Side-chain substitutions in a minibinder against a dienelactone hydrolase family protein

The target was a dienelactone hydrolase family protein from Flavobacteriia, possibly a single domain of it.

Target sequence: MRTFILLLICIGCSFGSFGQKIERHLKEAAYPYYLYLPHDSILNSHPPVMVFLHGKSLSGSNLENLKKYGVMSEIIKGRHFPAIVIAPQTNNGWKPESIKEVLDQVRAKYPSDSTRLYVIGMSMGGYGTINFTGTYPDIVAGAVAMCGGGDVRLAEGLSKVPLWIRHGNKDYVVPVSESQKVVNAIKKYTTDNLTFTIDKGLDHGDMERFFRGTEVYDWLFGKKK

The binder began as this 63-residue design: MTIEQVIRKMDAIGPGTDFLLEDFIEDLKEAGASKEEIKELIEENPEFFGDSREKMLELLKKA

Co-folded model of the target and the binder:
């Protein structure tokens, strides 16, 4: 362990790129994770936190899989976020308590703005996003769930969080009715914080395109508890 | 959904939580699977269900 710390310091030549960095965390929490730290001027100003929950195809024991699409792919391609980004990896689906453990470890090391925690995911990660947000609604400032679904029994908590649910109408892997069930359950409480978009002509995989744009991030970063 | 569509969904989203296990059972029943067919699916796919296998079998008995 001490030898790894010294090696990280020696590899710290990447810090010469003005404070942006990606850390690999393999054995410290319930999930291994990538940690993106923004430029120092942002990092030292109690930035928001964004959690990226991947889909099934990025599962496994090789953290490099997270670079194939989504928020981590955008970071690797050179995109900057005004936030600490946490990208955990699961090998067996998302458990809200395990995601919370990762979040708590990161926040113990890096001060952040507790009023600006965001969660984003698609497919398996869309379910993870809904279920995490509904389990911990008091700490989530905004969430974007794409081509997923979730535990409708969490609807009261979900109704209290700015939540954007997106789903393609040509999704024959996870039918749009899976998102519709969550939407309908939330409606029993309120829709004041709910945005539901049915994306015409898009299938299950097409939804990954929204990670490459700006719209979902601009929406998320505008939210505060 | 057909049984094939339910299995495709299960494969795409993983087990995760007890809610998902309950939802899988209900979806399979609504698609026309018998309790025995659902039990066979669980038992033939131990790597998919992993630690959730025992819980899934328990939930199936109650369904």
């Amino acid at each position: 362990m001490r030898t790894f710390i010294l090696l990280l310091i020696c590899i710290g030549c990447s810090f010469g790129s003005f404070g942006q960095k990606i850390e690999r965390h393999l054995k410290e929490a319930a999930y291994p994770y990538y940690l993106y730290l923004p430029h120092d001027s942002i990092l030292n100003s109690h930035p928001p936190v964004m959690v990226f929950l991947h889909g099934k195809s990025l599962s496994g024991s090789n953290l490099e899989n997270l670079k194939k699409y989504g928020v981590m792919s955008e970071i690797i391609k050179g995109r900057h976020f005004p936030a600490i980004v946490i990208a955990p990896q699961t090998n067996n689906g998302w458990k809200p308590e395990s995601i919370k453990e990762v979040l708590d470890q990161v926040r113990a090391k890096y001060p952040s703005d507790s009023t600006r925690l965001y969660v984003i995911g698609m497919s398996m990660g869309g379910y993870g996003t809904i279920n995490f947000t509904g389990t911990y609604p008091d700490i989530v400032a905004g969430a974007v769930a794409m081509c997923g679904g979730g535990d409708v029994r969490l609807a009261e908590g979900l109704s209290k969080v700015p939540l954007w649910i997106r789903h393609g109408n040509k999704d024959y892997v996870v039918p749009v009715s899976e998102s519709q069930k969550v939407v309908n359950a939330i409606k029993k409480y309120t829709t004041d914080n709910l945005t539901f978009t049915i994306d015409k002509g898009l299938d299950h995989g097409d939804m990954e395109r929204f990670f490459r744009g700006t719209e979902v991030y601009d929406w998320l970063f505008g939210k505060k508890k | 959904m057909t049984i094939e569509q339910v299995i495709r969904k299960m494969d795409a989203i993983g087990p995760g939580t007890d809610f998902l296990l309950e939802d899988f059972i209900e979806d399979l029943k609504e698609a026309g699977a018998s309790k025995e067919e659902i039990k066979e699916l669980i038992e033939e796919n131990p790597e998919f269900f992993g630690d959730s296998r025992e819980k899934m079998l328990e939930l199936l008995k109650k369904a």

The target's site combined helical residues, including K56, M124, Y127, R153 and E178, with loops bearing N92 to K95, G150, D151 and Y172 to P175. All structures and binding outcomes here were computed, and none came from an experiment. Each mutant was built on and compared with the baseline, the best design up to that point.

The first mutant was K9Y/L20E. In the binder's first helix, K9 had lain against target V174 and formed a salt bridge with E178, while L20 in the second helix had rested on target Y127. What followed for predicted binding was severe impairment. No reliable pose emerged. Losing the charge pair or putting a carboxylate against an aromatic ring could each have been responsible.

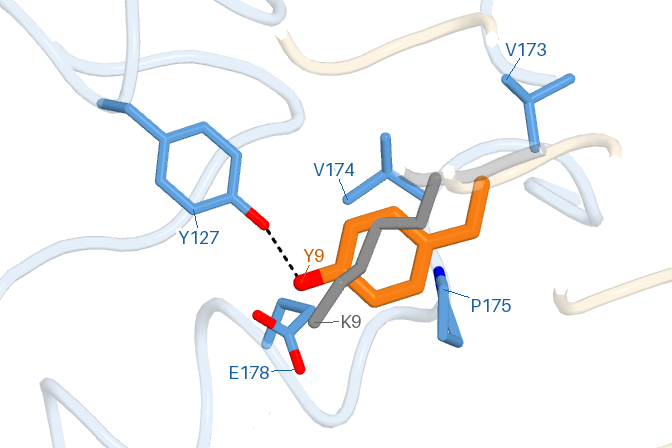
K9Y near target V174 and E178, with the old side chain gray, the new one orange and target residues blue. Each close-up shows one of several predicted models, with close polar atoms joined by dashes; a bond that most other predictions lack is treated as absent in the text.

I13Y replaced a first-helix isoleucine that had packed against target Y127. Here the prediction was that binding went sharply down. The binder could not be placed with confidence, perhaps because tyrosine was too bulky for the space.

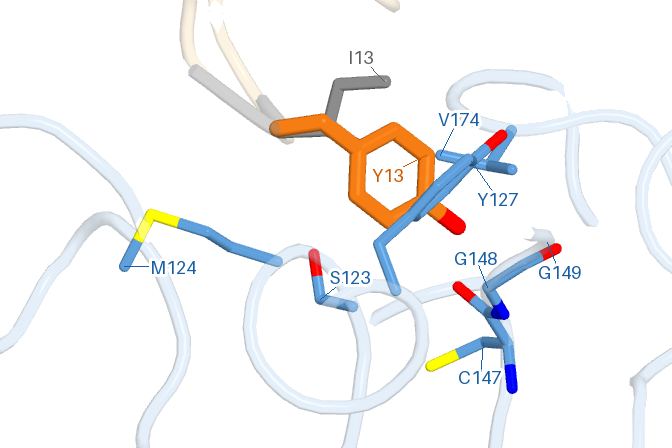
I13Y laid onto the earlier pose, near target S123, M124 and Y127.

K9Y/E22D changed the lysine paired with target E178 and shortened a second-helix glutamate paired with target R153. The mutant was predicted to bind far worse. Its pose was uncertain. Tyrosine could not supply the positive charge and aspartate may have lacked reach, but their effects were not separated.

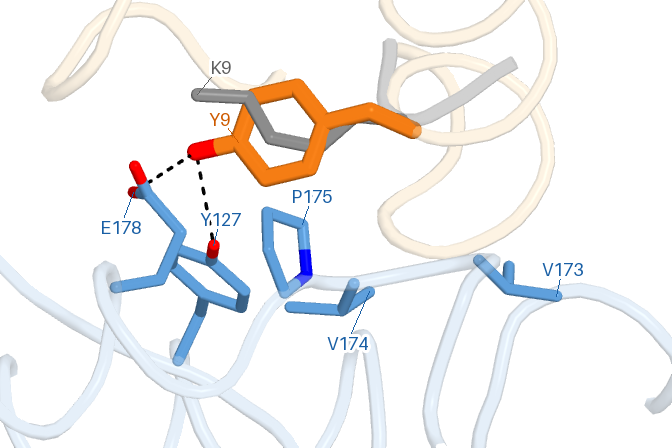
K9Y beside target V173, V174 and E178.

A12P altered a first-helix alanine that had grazed target K56, S123, M124, V173 and V174. Modelled binding was greatly weakened. No dependable pose was found. Proline lacks a backbone amide hydrogen and may have distorted the helix close to the target.

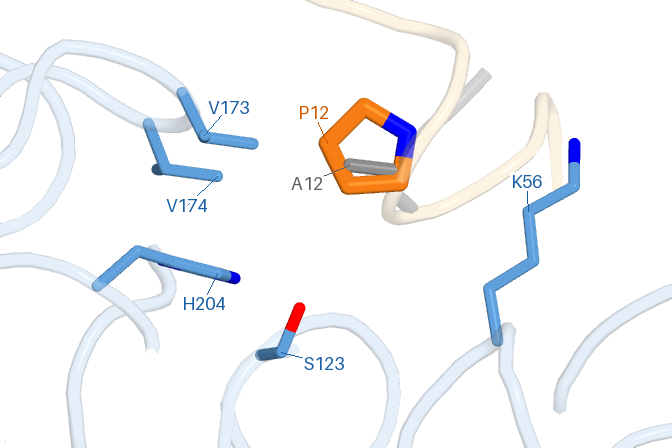
A12P among target K56, S123, V173 and V174.

K9R exchanged the binder lysine at target V174 and E178 for another positive residue. The predicted consequence was impaired binding. The pose was again unreliable, suggesting that charge alone was insufficient and that lysine's slimmer tip mattered.

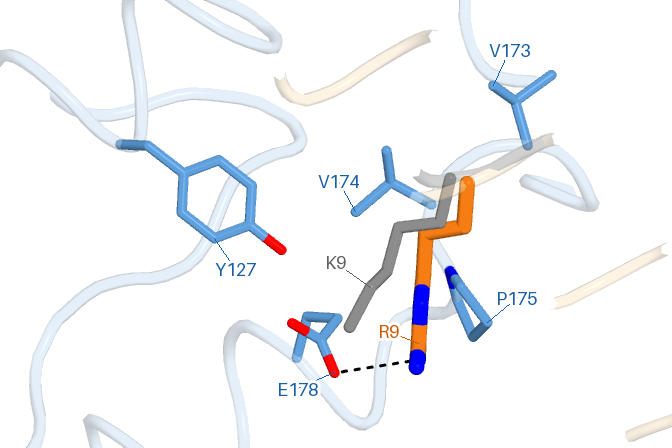
K9R near target V174, P175 and E178.

F19W/D23S changed the second helix, where F19 had lain on target G150 and D151, and D23 had sat near the like charge of target E178. Predicted binding went up by a large margin. W19 kept the old packing, reached Y127 and hydrogen-bonded to D151, while S23 made no lasting contact. Binder D11 lost its salt bridge to target K56. The larger ring and relief of repulsion were both plausible causes, and both substitutions entered the baseline.

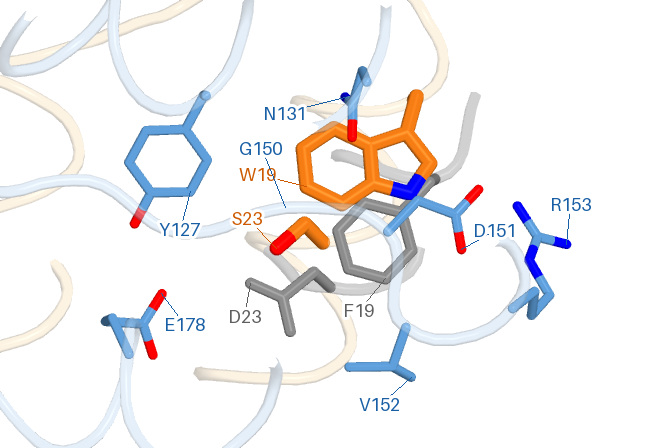
F19W/D23S with target Y127, G150, D151 and E178.

G14E/P15E lay in the binder loop between the first two helices. The backbone of G14 had hydrogen-bonded to target K56, which P15 had only brushed. This mutant was expected to bind much more weakly. E14 packed against K56, N92 and G93 and hydrogen-bonded to S59, but the backbone bond was gone, and E15 merely skimmed N92 and G93. Glycine and proline may have supported a turn that glutamates could not.

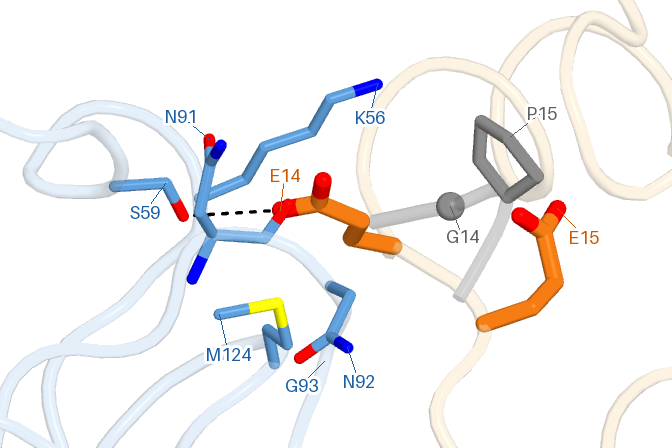
G14E/P15E near target K56, S59, N92 and G93.

D11E/G16M lengthened first-helix D11, whose backbone had bonded to target K56, and filled out loop residue G16, which had lightly touched target N92 and G93. Computed binding suffered badly. E11 kept the bond and M16 packed on G93 and M124. Binder W19 gained target N131, while binder R8 lost its packing on V173. The contacts did not explain so large a fall, though replacing glycine may have strained the loop.

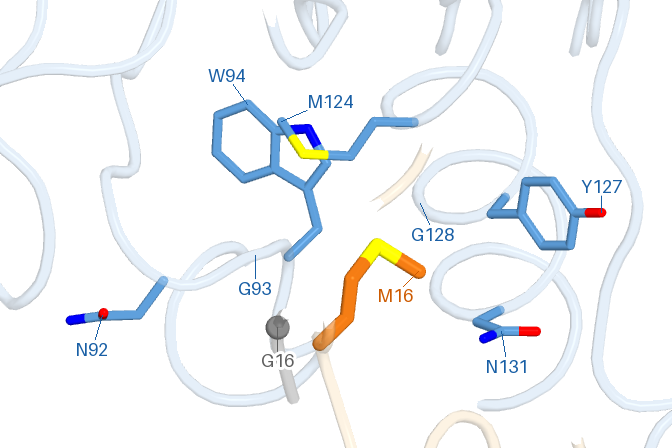
G16M beside target N92, G93 and M124.

K9E/I13E put acids in the first helix, where K9 had paired with target E178 and I13 had packed against target M124 and Y127. The predicted effect was a major loss of binding. No pose could be trusted. E9 would presumably have repelled E178, and E13 would have brought charge into a hydrophobic contact.

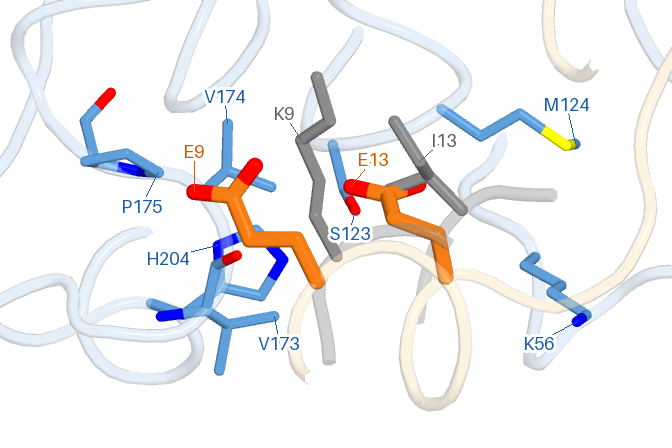
K9E/I13E laid onto the earlier pose, near target M124, V174 and P175.

R8M/D11I removed charges from the first helix. R8 had packed on target V173 and hydrogen-bonded to the backbone of Y172, and D11 had made its backbone bond to target K56. Binding was predicted to go down. M8 only grazed V173 and I11 only grazed K56. The lost hydrogen bonds may have mattered, as may isoleucine's branching in a helix.

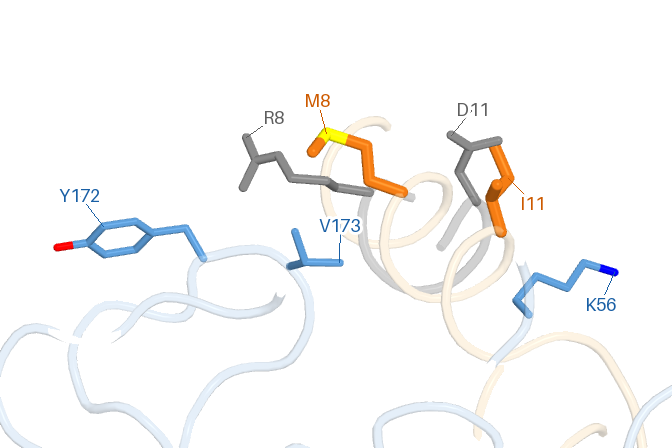
R8M/D11I with target K56, Y172 and V173.

M10A/A12L changed first-helix residues that had made slight contact with target K56 and, for A12, V173. The mutant bound worse in the prediction. A10 had no stable contact, and L12 brushed many target residues, including S123, Y127 and H204, without packing firmly. Salt bridges formed from binder D11 to K56 and E22 to R153, and binder D27 no longer sat near E178, but R8 lost its packing on V173. Leucine may have fitted poorly, or M10 may have supported the binder's fold.

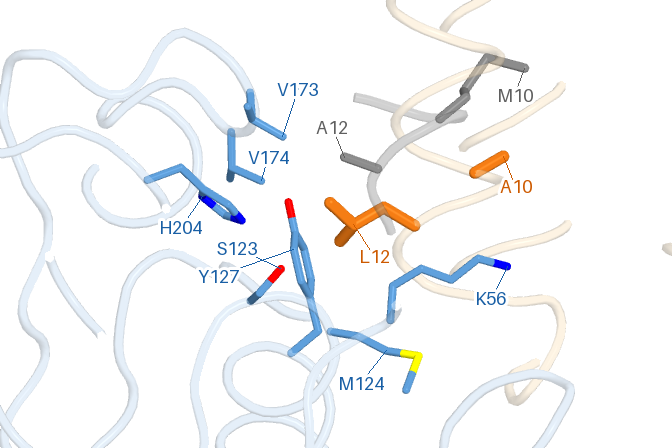
M10A/A12L near target K56, S123, Y127 and V173.

G16D placed an acid at the loop glycine that had skimmed target N92 and G93. It reduced modelled binding. Yet D16 formed a salt bridge with K56 and packed on N92, and binder E22 paired with R153. Since both mutants replacing G16 lost ground despite new contacts, the loop probably needed glycine's backbone freedom.

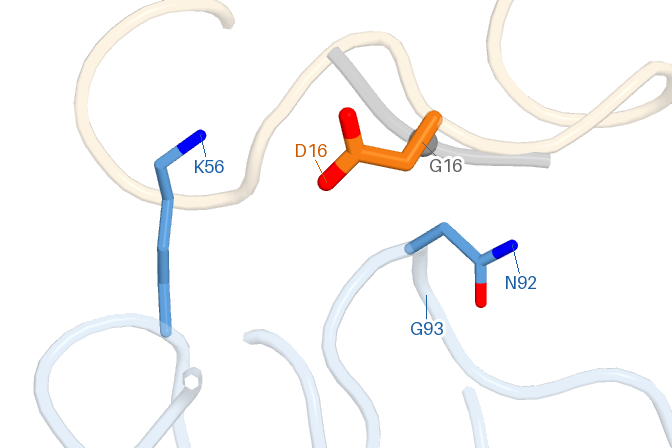
G16D beside target K56, N92 and G93.

F24H replaced a second-helix phenylalanine that had no persistent contact with the target. What followed was enhancement of predicted binding. H24 made no such contact either. Elsewhere, binder E22 paired with target R153, binder D18 came near the like charge of E97, and binder R8 lost its packing on V173. The benefit was presumably indirect, perhaps through how the helices settled. F24H joined the baseline.

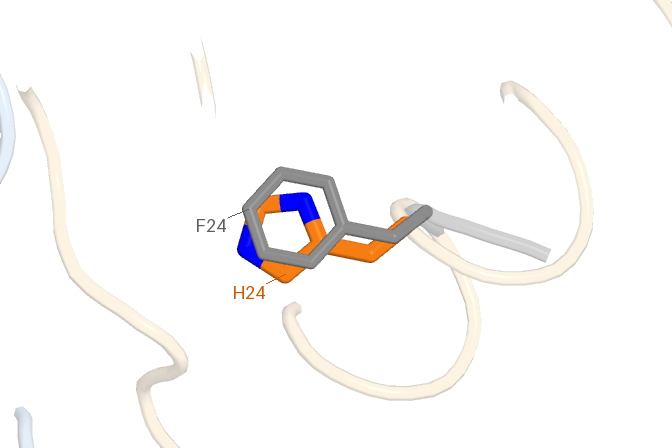
F24H, with no target residue close enough to be drawn.

R8L/W19H changed R8, by now only brushing target Y172 and V173, and W19, which had lain across target Y127, G150 and D151. Predicted binding stayed roughly flat. The pose shifted, with L8 grazing V173 and H19 packing on D151 and R153. Binder D11 paired with K56, A12 made a backbone bond to S123 and P15 packed on N92. Binder I13 left M124, T17 left K95 and D18 moved away from E97. Gains and losses seemed to cancel, and the baseline was retained.

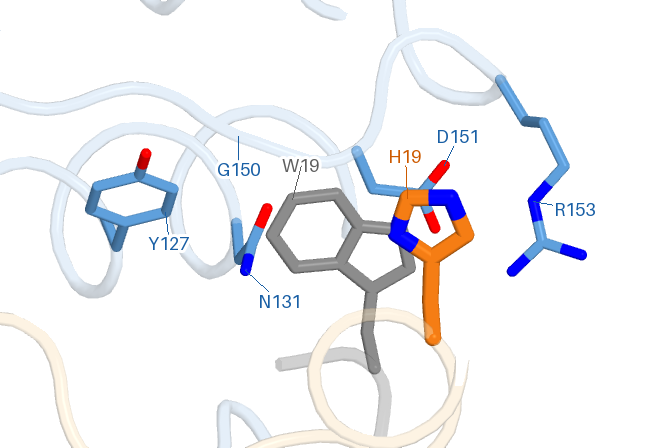
W19H near target Y127, G150, D151 and R153.

K9Q/D18A neutralized binder K9, at target V174 and E178, and loop residue D18, which had formed a salt bridge with target K95 while lying near E97. The mutant was predicted to bind far more weakly. It had no convincing pose. Losing either salt bridge could have contributed, although every mutant replacing K9 had left the pose uncertain.

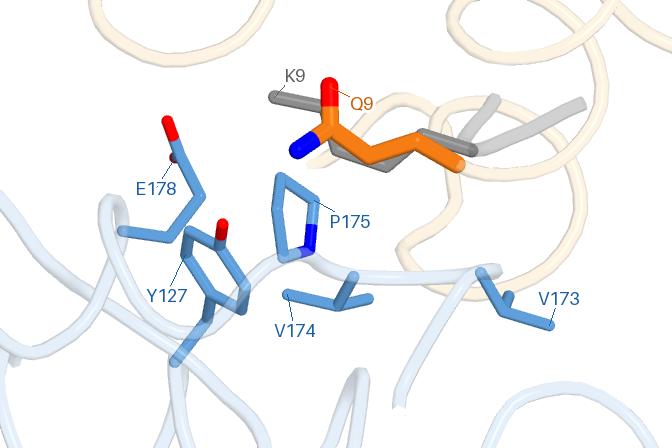
K9Q beside target V174 and E178.

R8L/T17R combined the substitution at R8, lightly touching target Y172 and V173, with one at loop residue T17, which had rested on target K95. It hardly moved predicted binding. L8 grazed V173, and R17 packed along G93, W94 and K95. Binder F49, through its backbone, and D51 gained hydrogen bonds to target N92. The positive charge beside K95 may have offset these additions, and the baseline stood.

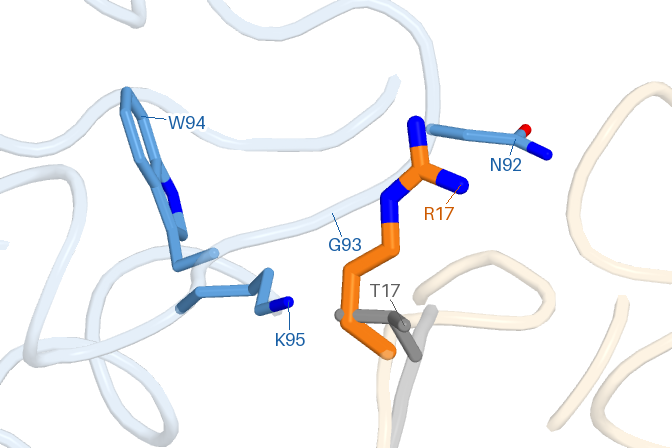
T17R along target G93, W94 and K95.

The best design overall carried F19W/D23S/F24H. It had a confidently modelled interface and was predicted to bind far better than the start.

Final sequence: MTIEQVIRKMDAIGPGTDWLLESHIEDLKEAGASKEEIKELIEENPEFFGDSREKMLELLKKA

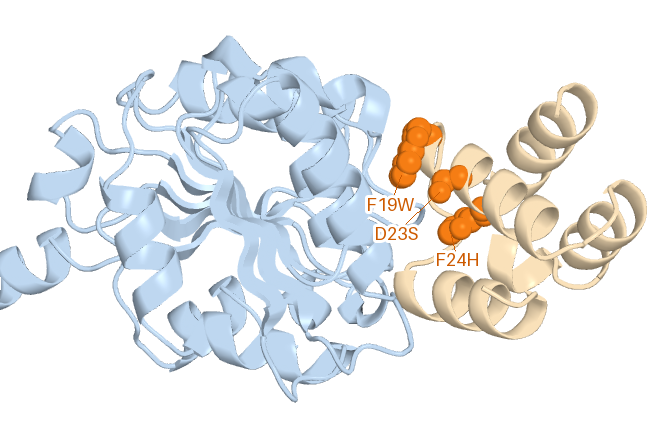
The final complex, with the target pale blue, the binder pale orange and the side chains that differ from the start as orange spheres.

The predictions favored a binder with lysine at position 9 against target V174 and E178, where even arginine fell short. They favored a compact hydrophobic residue, isoleucine, at 13 against target M124 and Y127, and a ring at 19 over D151. Tryptophan there also reached Y127 and G150, though histidine did about as well alongside R8L. The best design also kept L20 on Y127, a backbone bond from D11 to K56, and acids at 18 and 22 facing target K95 and R153. Neutral serine at 23, introduced with W19, removed a like charge near E178, and histidine at 24 helped without steady contact.

The predictions argued against proline at binder position 12, tyrosine at 13, and mutants that put acids against Y127 or E178. They favored leaving the G14, P15 and G16 turn intact, since extra contacts there did not make a better design.